# Mutating an antibody Fv against HmoA

The target is the heme-degrading monooxygenase HmoA from Actinomycetes.

Target sequence: MIRHIVLFKLAADDDAQRRDDAHEIAARLTALETQIPGIQSIRVDRDLGLVDGHWDVALVSEHDDNAALEAYQVHPAHKEAAAFIATVISDRAVVDYSI

Starting Fv, with VH and VL each numbered sequentially: VH: EVQLVQSGAEVKKPGSSVKVSCKASGGIIRHLVISWVRQAPGQGLEWMGVIIPFLKTTNYAQKFQGRVTITADESTSTAYMELSSLRSEDTAVYYCARTLLLDLSARSWGQGTLVTVSS VL: NFMLTQPHSVSESPGKTVTISCTRSSGSIGDGYVQWYQQRPGSAPTTVIYENSYRPSGVPDRFSGSIDSSSNSASLTISGLKTEDEADYYCQSYDSSTSTAVFGGGTKLTVL

This is the structural model for those sequences.
């Protein structure tokens, strides 16, 4: 089992826009659970917003193996979500590990 | 900022169809979620349906199922709502709205299109 | 499937406070975020509250929103009423079981 973790920094400065962008990242990524077969679990959650320098949004997903993770990442539905996310973030970071 | 501009007012006969356009600017329509909402004279807002282009999904209120078709054309950045078998009760202002996927909450509204159905 | 019920009209004097209710008929008011829209005559609606209690940029802080699980309702509160607040107000929520938006019937606010 592979756990896939992605952190996002939001690009917008306006609080209402940042909140909307975080919600849309979460909604579009969690929608993938019904669009892409083989996702074992997927969660998207916002940072508490209590500490300066923290990242803004976290994705945690689980996949059976590296082949399942690769299939997830190249799926057309994932590419659509990633294209949207790229328009609203300033940075991302990724960690994959075995569980 | 997403801006929505709708087609002009229309007068229709009962039994005909109407197709209202909603042109989006300030965003890529493929990434937008577009709802259609109508308002009969002196009445409240009534949700008709939504198109989600990036999920290739439409969803309609049960009341309009079978009479409404919502489409999007990426090449013209335009969404459409077509309502068939028009009745006098379909006389209303028709709005398009750009919404969030999360909860269909509106963030931008078109100016509205008056459709009058009369004999 | 649920309905949102609003009073048909409310009125209050300039400088006073008004509260507009939005009662959910079945399920919990907390099951979906509640938005509030303002519509002046002849104009498209605009958002004054989203996500139960948040204001978009440019909306005065005298507009506030809340939800109450005991009455299964949402409320829009407008303090320091101004004549420019005279409008129709609609609540809206999301029905996740059908993936639909549900609007309240609307409330006409008169500022006397």
């Amino acid at each position: 089992m592979i756990r896939h973790i992605v952190l996002f920094k939001l690009a917008a400065d306006d609080d209402a826009q940042r909140r909307d962008d975080a919600h849309e990242i979460a909604a579009r990524l969690t929608a993938l659970e019904t669009q892409i077969p083989g996702i074992q679990s997927i969660r998207v959650d916002r940072d508490l917003g209590l500490v300066d320098g923290h990242w803004d949004v976290a994705l945690v997903s689980e996949h059976d193996d590296n082949a399942a993770l690769e299939a997830y990442q190249v799926h057309p539905a994932h590419k659509e979500a990633a294209a949207f996310i790229a328009t609203v973030i300033s940075d991302r970071a990724v960690v994959d590990y075995s569980i | 900022e997403v801006q929505l501009v709708q087609s002009g007012a229309e007068v229709k006969k009962p039994g005909s169809s109407v197709k209202v356009s909603c042109k989006a600017s300030g965003g890529i329509i493929r990434h937008l979620v577009i709802s259609w909402v109508r308002q009969a004279p002196g009445q409240g807002l009534e949700w008709m349906g939504v198109i989600i282009p990036f999920l290739k999904t439409t969803n309609y209120a049960q009341k309009f199922q079978g009479r409404v078709t919502i489409t999007a054309d990426e090449s013209t950045s335009t969404a459409y709502m077509e309502l068939s078998s028009l009745r006098s009760e379909d006389t209303a202002v028709y709005y398009c709205a750009r919404t969030l996927l999360l909860d269909l909450s509106a963030r931008s509204w078109g100016q509205g299109t008056l459709v009058t159905v009369s004999s | 499937n649920f309905m949102l019920t609003q009073p048909h009209s409310v009125s209050e004097s300039p400088g006073k406070t008004v509260t507009i209710s939005c009662t959910r008929s079945s399920g919990s008011i907390g099951d979906g975020y509640v938005q509030w829209y303002q519509q002046r005559p002849g104009s498209a609606p605009t958002t004054v509250i989203y996500e139960n209690s948040y204001r978009p940029s440019g909306v005065p802080d005298r507009f506030s929103g809340s939800i109450d699980s005991s009455s299964n309702s949402a409320s829009l509160t407008i303090s320091g009423l101004k004549t420019e607040d005279e409008a129709d107000y609609y609540c809206q929520s999301y029905d996740s079981s059908t993936s639909t938006a549900v609007f309240g019937g609307g409330t006409k606010l008169t500022v006397l």

All structures and outcomes here are computed predictions, and none has been tested experimentally.

## 1. VH I29F

VH I29F leaves the Fv a stronger predicted binder. Neither side chain at this CDR-H1 position holds a contact with the target, and neighbouring VH Arg30 stops packing against target Glu80, so the contacts do not explain the gain. The mutation enters the working design.

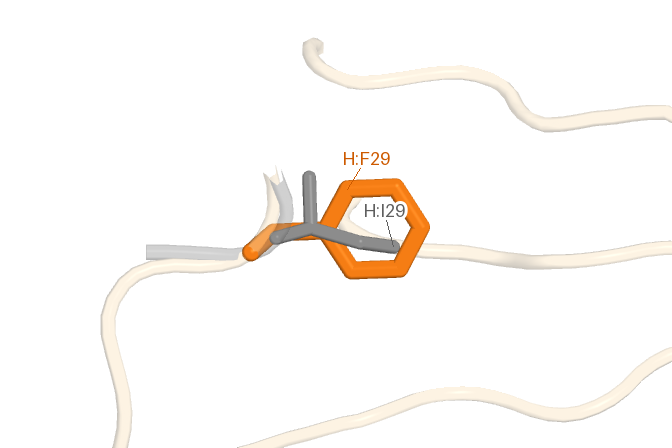
VH I29F, with the old side chain gray and the new one orange; target residues, blue in close-ups, are too distant to appear. In every panel, a dashed line is a polar contact in that particular model; the text goes by what most predictions agree on, which may be fewer bonds.

## 2. VH V33E

Relative to the working design, VH V33E makes the predicted interaction much weaker. VH Val33 in CDR-H1 only grazes target Arg28. Glutamate might seem a natural partner for that arginine, but the variant cannot be placed reliably on the target, perhaps because the site cannot accommodate a charge. Valine stays.

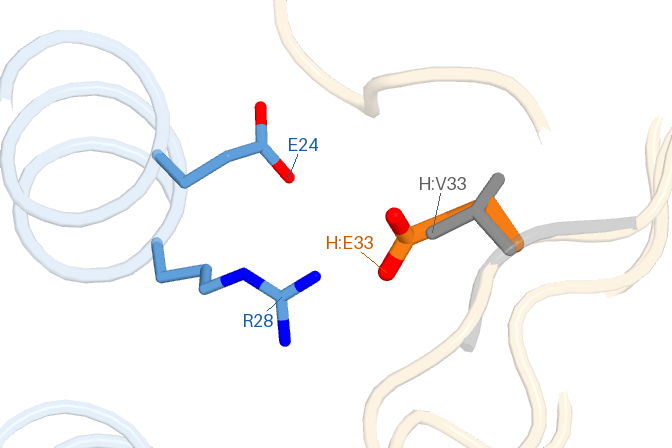
VH V33E, overlaid on the earlier design's pose, with target Glu24 and Arg28.

## 3. VH K56G

With VH K56G, the complex is expected to be about as stable as before. Neither lysine nor glycine at this CDR-H2 position engages the target, which suggests the side chain is dispensable. The working design keeps lysine.

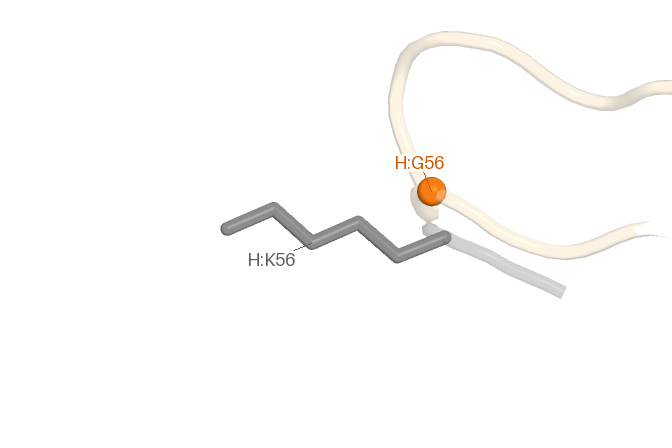
VH K56G, with no target residue near enough to draw.

## 4. VH L100F

For VH L100F, the prediction is greatly weakened binding. VH Leu100 in CDR-H3 rests against target Asp20 and Glu24, one helical turn apart. With phenylalanine, no dependable binding arrangement emerges, possibly because the rigid ring fits this space poorly. Leucine stays.

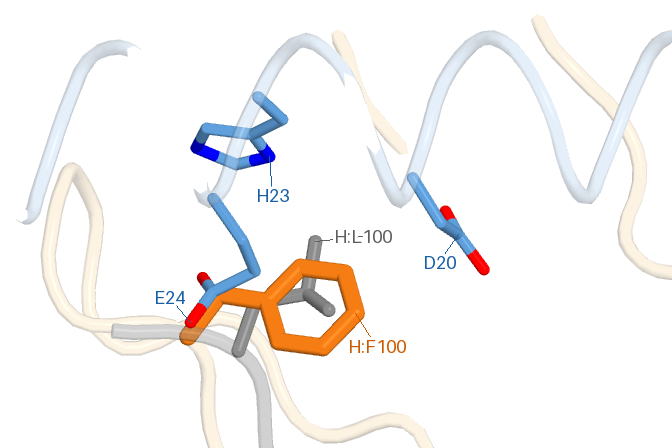
VH L100F with target Asp20, His23 and Glu24.

## 5. VH L101F

The VH L101F variant is predicted to bind more tightly than the working design. VH Leu101 in CDR-H3 makes a backbone hydrogen bond to target Glu24 and lies against target Ala27 and Arg28. Phenylalanine preserves these contacts and also reaches target Ala31. The small alanines probably leave a shallow nonpolar patch that a ring covers well.

Elsewhere, VH Arg30 regains its packing with target Glu80, while VH Arg107 loses its packing with target Asp20. The mutation is carried forward.

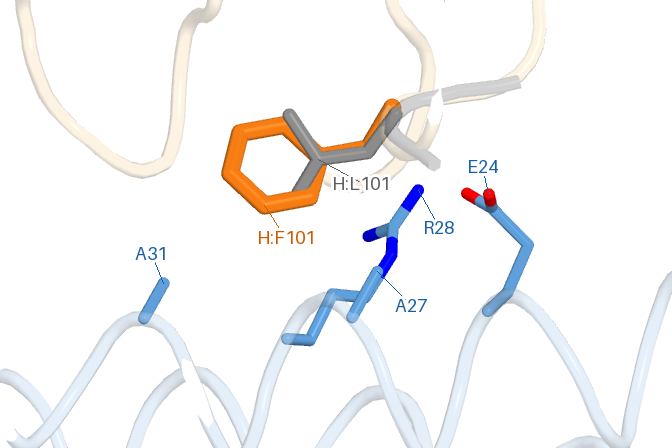
VH L101F with target Glu24, Ala27, Arg28 and Ala31.

## 6. VH I28S and F101L, VL S53D and A101V

Together, VH I28S, VH F101L, VL S53D and VL A101V leave the Fv a weaker predicted binder. Returning to VH Leu101 gives up target Ala31, and VH Ser28 loses isoleucine's faint touch on target Thr87. Neither VL position contacts the target before or after.

VH Arg30 and Phe54 also stop packing against target Glu80, and VL Glu51 comes near the like charge of target Asp20. The reversion plausibly contributes, given variant 5, but its share cannot be separated here. None of the mutations is kept.

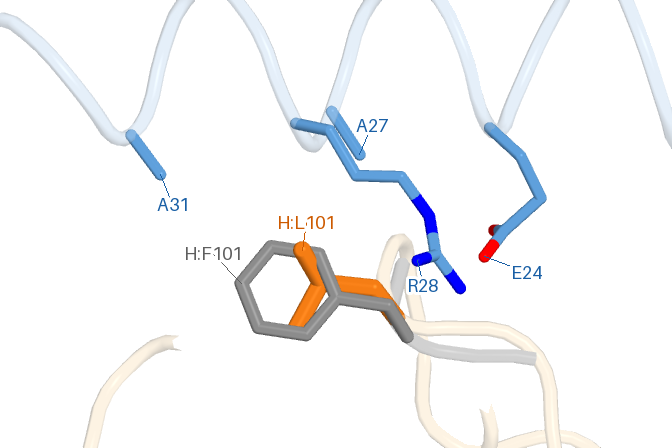
VH F101L with target Glu24, Ala27, Arg28 and Ala31.

## 7. VH R30H

VH R30H makes the modelled interaction neither clearly stronger nor weaker. In CDR-H1, the salt bridge to target Glu80 becomes a hydrogen bond and the packing persists, although VH Phe54 loses contact with that glutamate. A hydrogen-bonding partner appears sufficient here. The working design retains arginine.

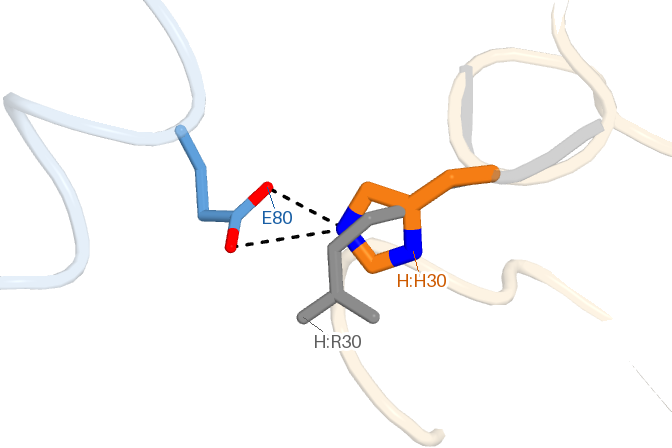
VH R30H with target Glu80.

## 8. VH R107A

If the Fv acquires VH R107A, the complex is expected to be far less stable. VH Arg107 in CDR-H3 forms a salt bridge with target Asp20. Alanine has neither the charge nor the reach, and the variant's position on the target becomes uncertain, suggesting that this pair is an anchor. Arginine stays.

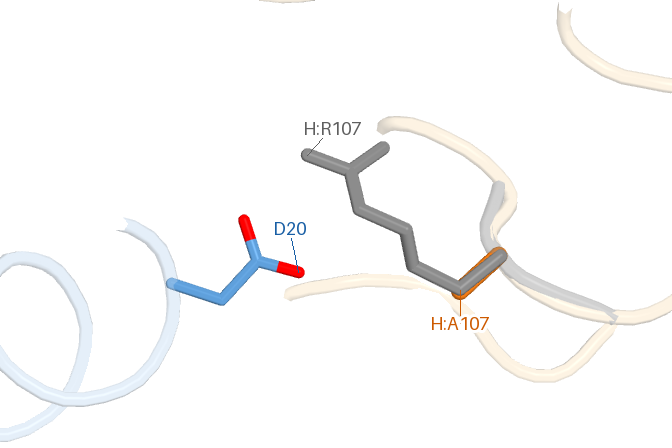
VH R107A, overlaid on the earlier design's pose, with target Asp20.

## 9. VL Y54F

For VL Y54F, predicted binding is essentially unchanged. Removing the hydroxyl from this CDR-L2 residue removes a hydrogen bond to target Arg19, but the ring still lies against that arginine. The bond apparently adds little. Tyrosine is retained.

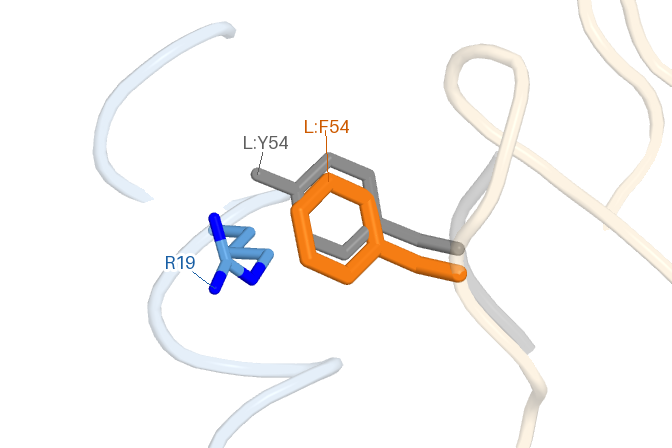
VL Y54F with target Arg19.

## 10. VH L100R

The VH L100R variant is predicted to bind far less tightly than the working design. Arginine replaces leucine's packing against target Asp20 with a salt bridge and still touches target Glu24. However, VH Leu102, VL Tyr33 and VL Glu51 all lose their packing with target His23, and VL Glu51 approaches the negative charge of target Asp20.

Taken with variant 4, this suggests that side chains larger than leucine disturb the fit, even when their charge is complementary. The mutation is dropped.

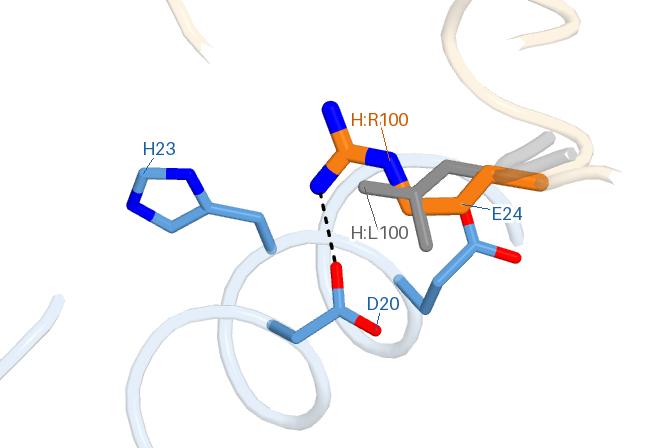
VH L100R with target Asp20, His23 and Glu24.

## 11. VH L55V

VH L55V leaves the Fv a much weaker binder in the prediction. Both leucine and valine at this CDR-H2 position merely brush target Gln35, and the only other change is added packing between VL Tyr50 and target Arg19. These contacts do not account for the loss. Leucine stays.

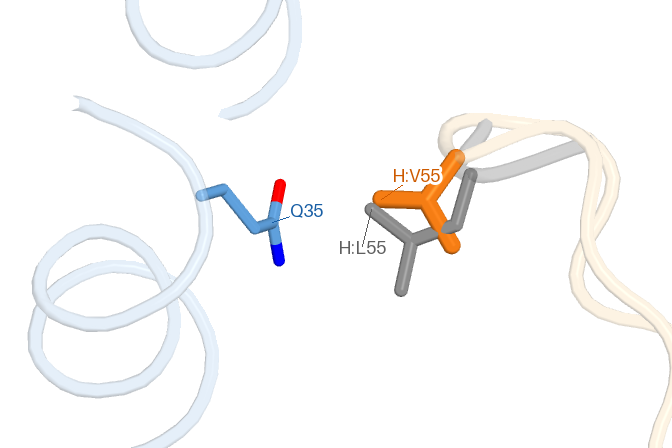
VH L55V with target Gln35.

## 12. VH L102G

Relative to the working design, VH L102G makes the computed interaction stronger. Glycine gives up leucine's packing against target His23 and Ala27 but keeps the backbone hydrogen bond to target Glu24. VH Leu100 and Asp103 now meet target His23, and VH Arg107 again rests against target Asp20.

Removing the side chain may let CDR-H3 settle more closely onto the helix. The gain comes despite lost packing of VH Arg30 and Phe54 with target Glu80, and of VL Glu51 with target His23. Glycine joins the working design.

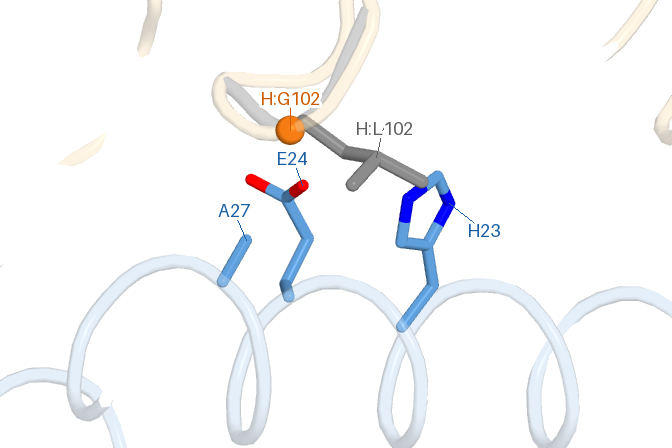
VH L102G with target His23, Glu24 and Ala27.

## 13. VL G30T

With VL G30T, the predicted stability of the complex stays about the same. This CDR-L1 position makes no lasting contact with the target as either glycine or threonine. The mutation is not adopted.

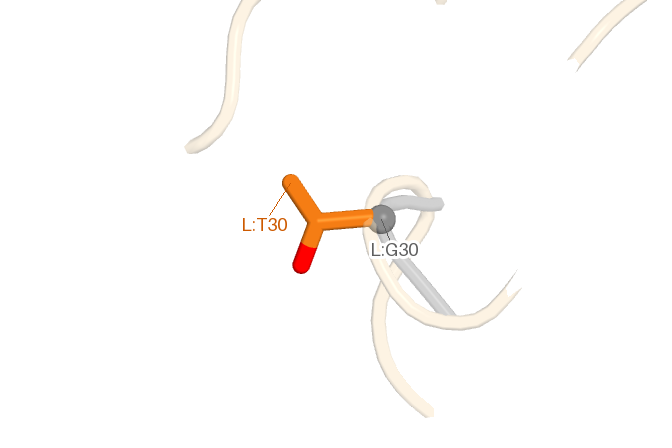
VL G30T, with no target residue near enough to draw.

## 14. VH I28V and F101K, VL E51I and S57G

For VH I28V and F101K combined with VL E51I and S57G, the prediction is sharply weakened binding. The variant has no reliable placement, so only the old contacts can be read.

VH Ile28 skims target Thr87, and VH Phe101 covers target Ala27, Arg28 and Ala31. VL Glu51, although close to target Asp20, forms salt bridges with target Arg19 and Arg46 and a hydrogen bond with target His23. VL Ser57 hydrogen-bonds to target Asp14. Placing lysine beside target Arg28 and removing the salt bridges are both plausible costs, but neither is isolated. The whole set is dropped.

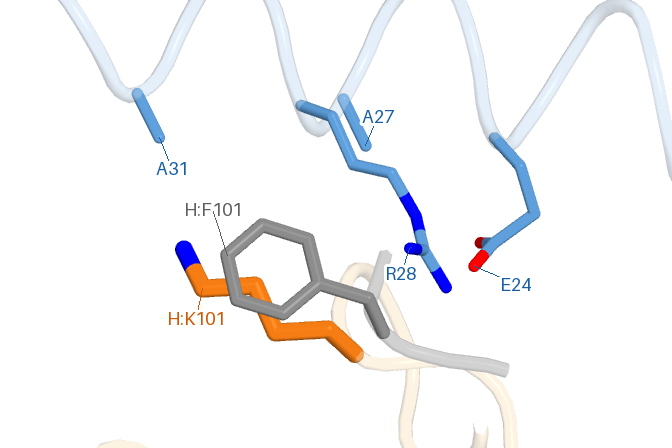
VH F101K, overlaid on the earlier design's pose, with target Glu24, Ala27, Arg28 and Ala31.

## 15. VL S53K

The VL S53K variant is predicted to bind about as tightly as the working design. Neither residue at this CDR-L2 position holds onto the target. VH Phe54 regains contact with target Glu80, while VL Glu51 loses its salt bridge to target Arg19, and these shifts may offset each other. Serine stays.

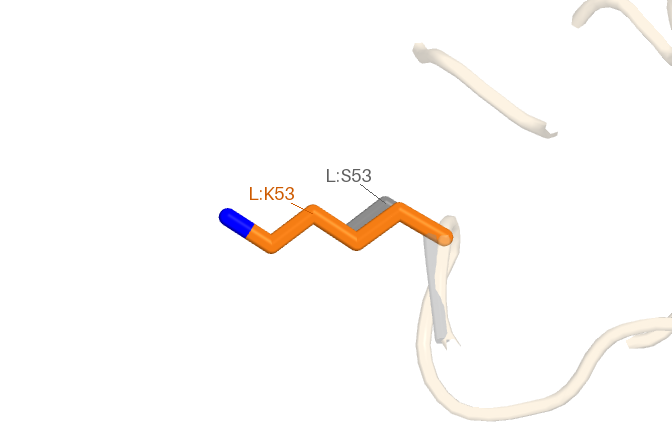
VL S53K, with no target residue near enough to draw.

## 16. VH K56G and T99V, VL G32N and P56A

Together, VH K56G, VH T99V, VL G32N and VL P56A leave the Fv a stronger predicted binder. None of the new residues consistently touches the target. The marginal contact of VL Pro56 with target Ala16 disappears, as does the hydrogen bond from VL Ser57 to target Asp14.

The contacts offer no explanation, though an effect on loop shape is possible. VH K56G alone is neutral in variant 3, and no single mutation can be credited. All four are carried forward.

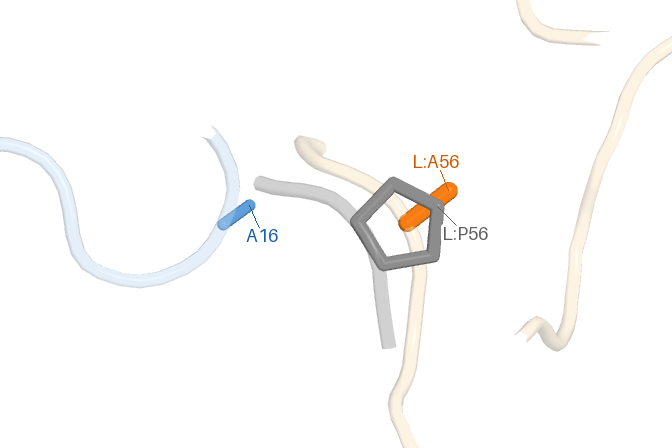
VL P56A with target Ala16.

## 17. VH F101Q

VH F101Q makes the predicted interaction far weaker than that of the working design. Glutamine keeps the backbone hydrogen bond to target Glu24 but loses the ring's contacts with target Ala27, Arg28 and Ala31. VL Tyr33 also loses its hydrogen bond to target Arg46, and VL Tyr50 its packing against target Ala16 and Arg19. A flexible polar amide is probably a poor cover for the alanine patch. Phenylalanine stays.

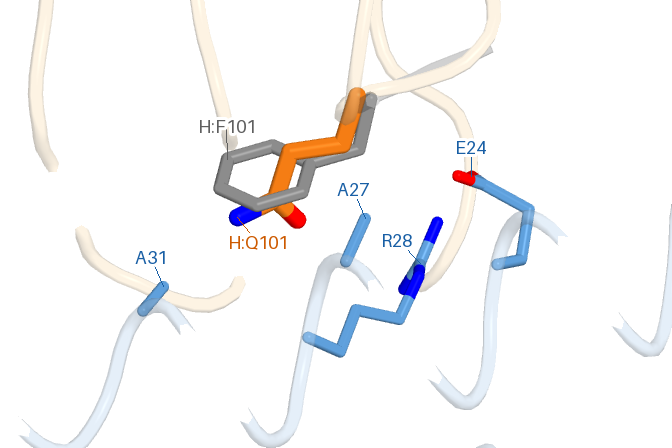
VH F101Q with target Glu24, Ala27, Arg28 and Ala31.

## The final design

Variant 16 is the best design, with much stronger predicted binding than the starting Fv. It carries VH I29F, K56G, T99V, L101F and L102G, plus VL G32N and P56A.

Final sequence: VH: EVQLVQSGAEVKKPGSSVKVSCKASGGIFRHLVISWVRQAPGQGLEWMGVIIPFLGTTNYAQKFQGRVTITADESTSTAYMELSSLRSEDTAVYYCARVLFGDLSARSWGQGTLVTVSS VL: NFMLTQPHSVSESPGKTVTISCTRSSGSIGDNYVQWYQQRPGSAPTTVIYENSYRASGVPDRFSGSIDSSSNSASLTISGLKTEDEADYYCQSYDSSTSTAVFGGGTKLTVL

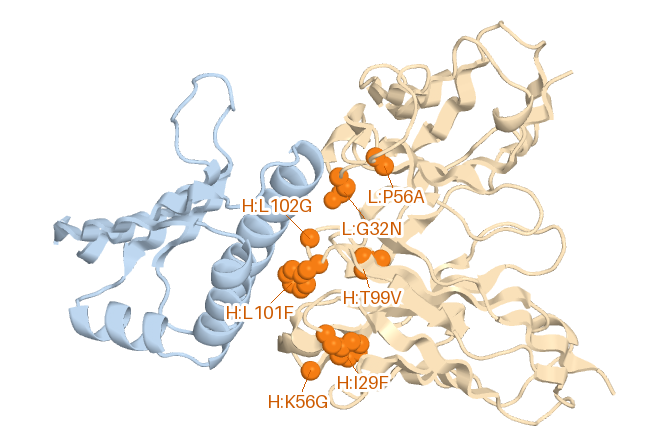
The whole final complex, with the target pale blue, the Fv pale orange and side chains that differ from the start as orange spheres.

## What HmoA wants from a binder

The predictions favor a CDR-H3 that fits closely along the target helix from Asp20 to Ala31. Among the residues tried, that means leucine at VH 100, an aromatic phenylalanine at VH 101, glycine at VH 102, and arginine at VH 107 to pair with target Asp20. Backbone hydrogen bonds link VH 101 and 102 to target Glu24.

On one flank of the modelled interface, VH His31 and Phe54 meet target Arg28, while either arginine or histidine at VH 30 suits target Glu80. On the other, VL Tyr33 and Glu51 engage target His23 and Arg46, and rings at VL 50 and 54 lie against target Arg19. The hydroxyl at VL 54 appears optional.

The predictions disfavor larger residues at VH 100, glutamine at VH 101, alanine at VH 107, glutamate at VH 33 and valine at VH 55. Those last two positions hardly touch the target, so sparse contact does not make a residue safe to change.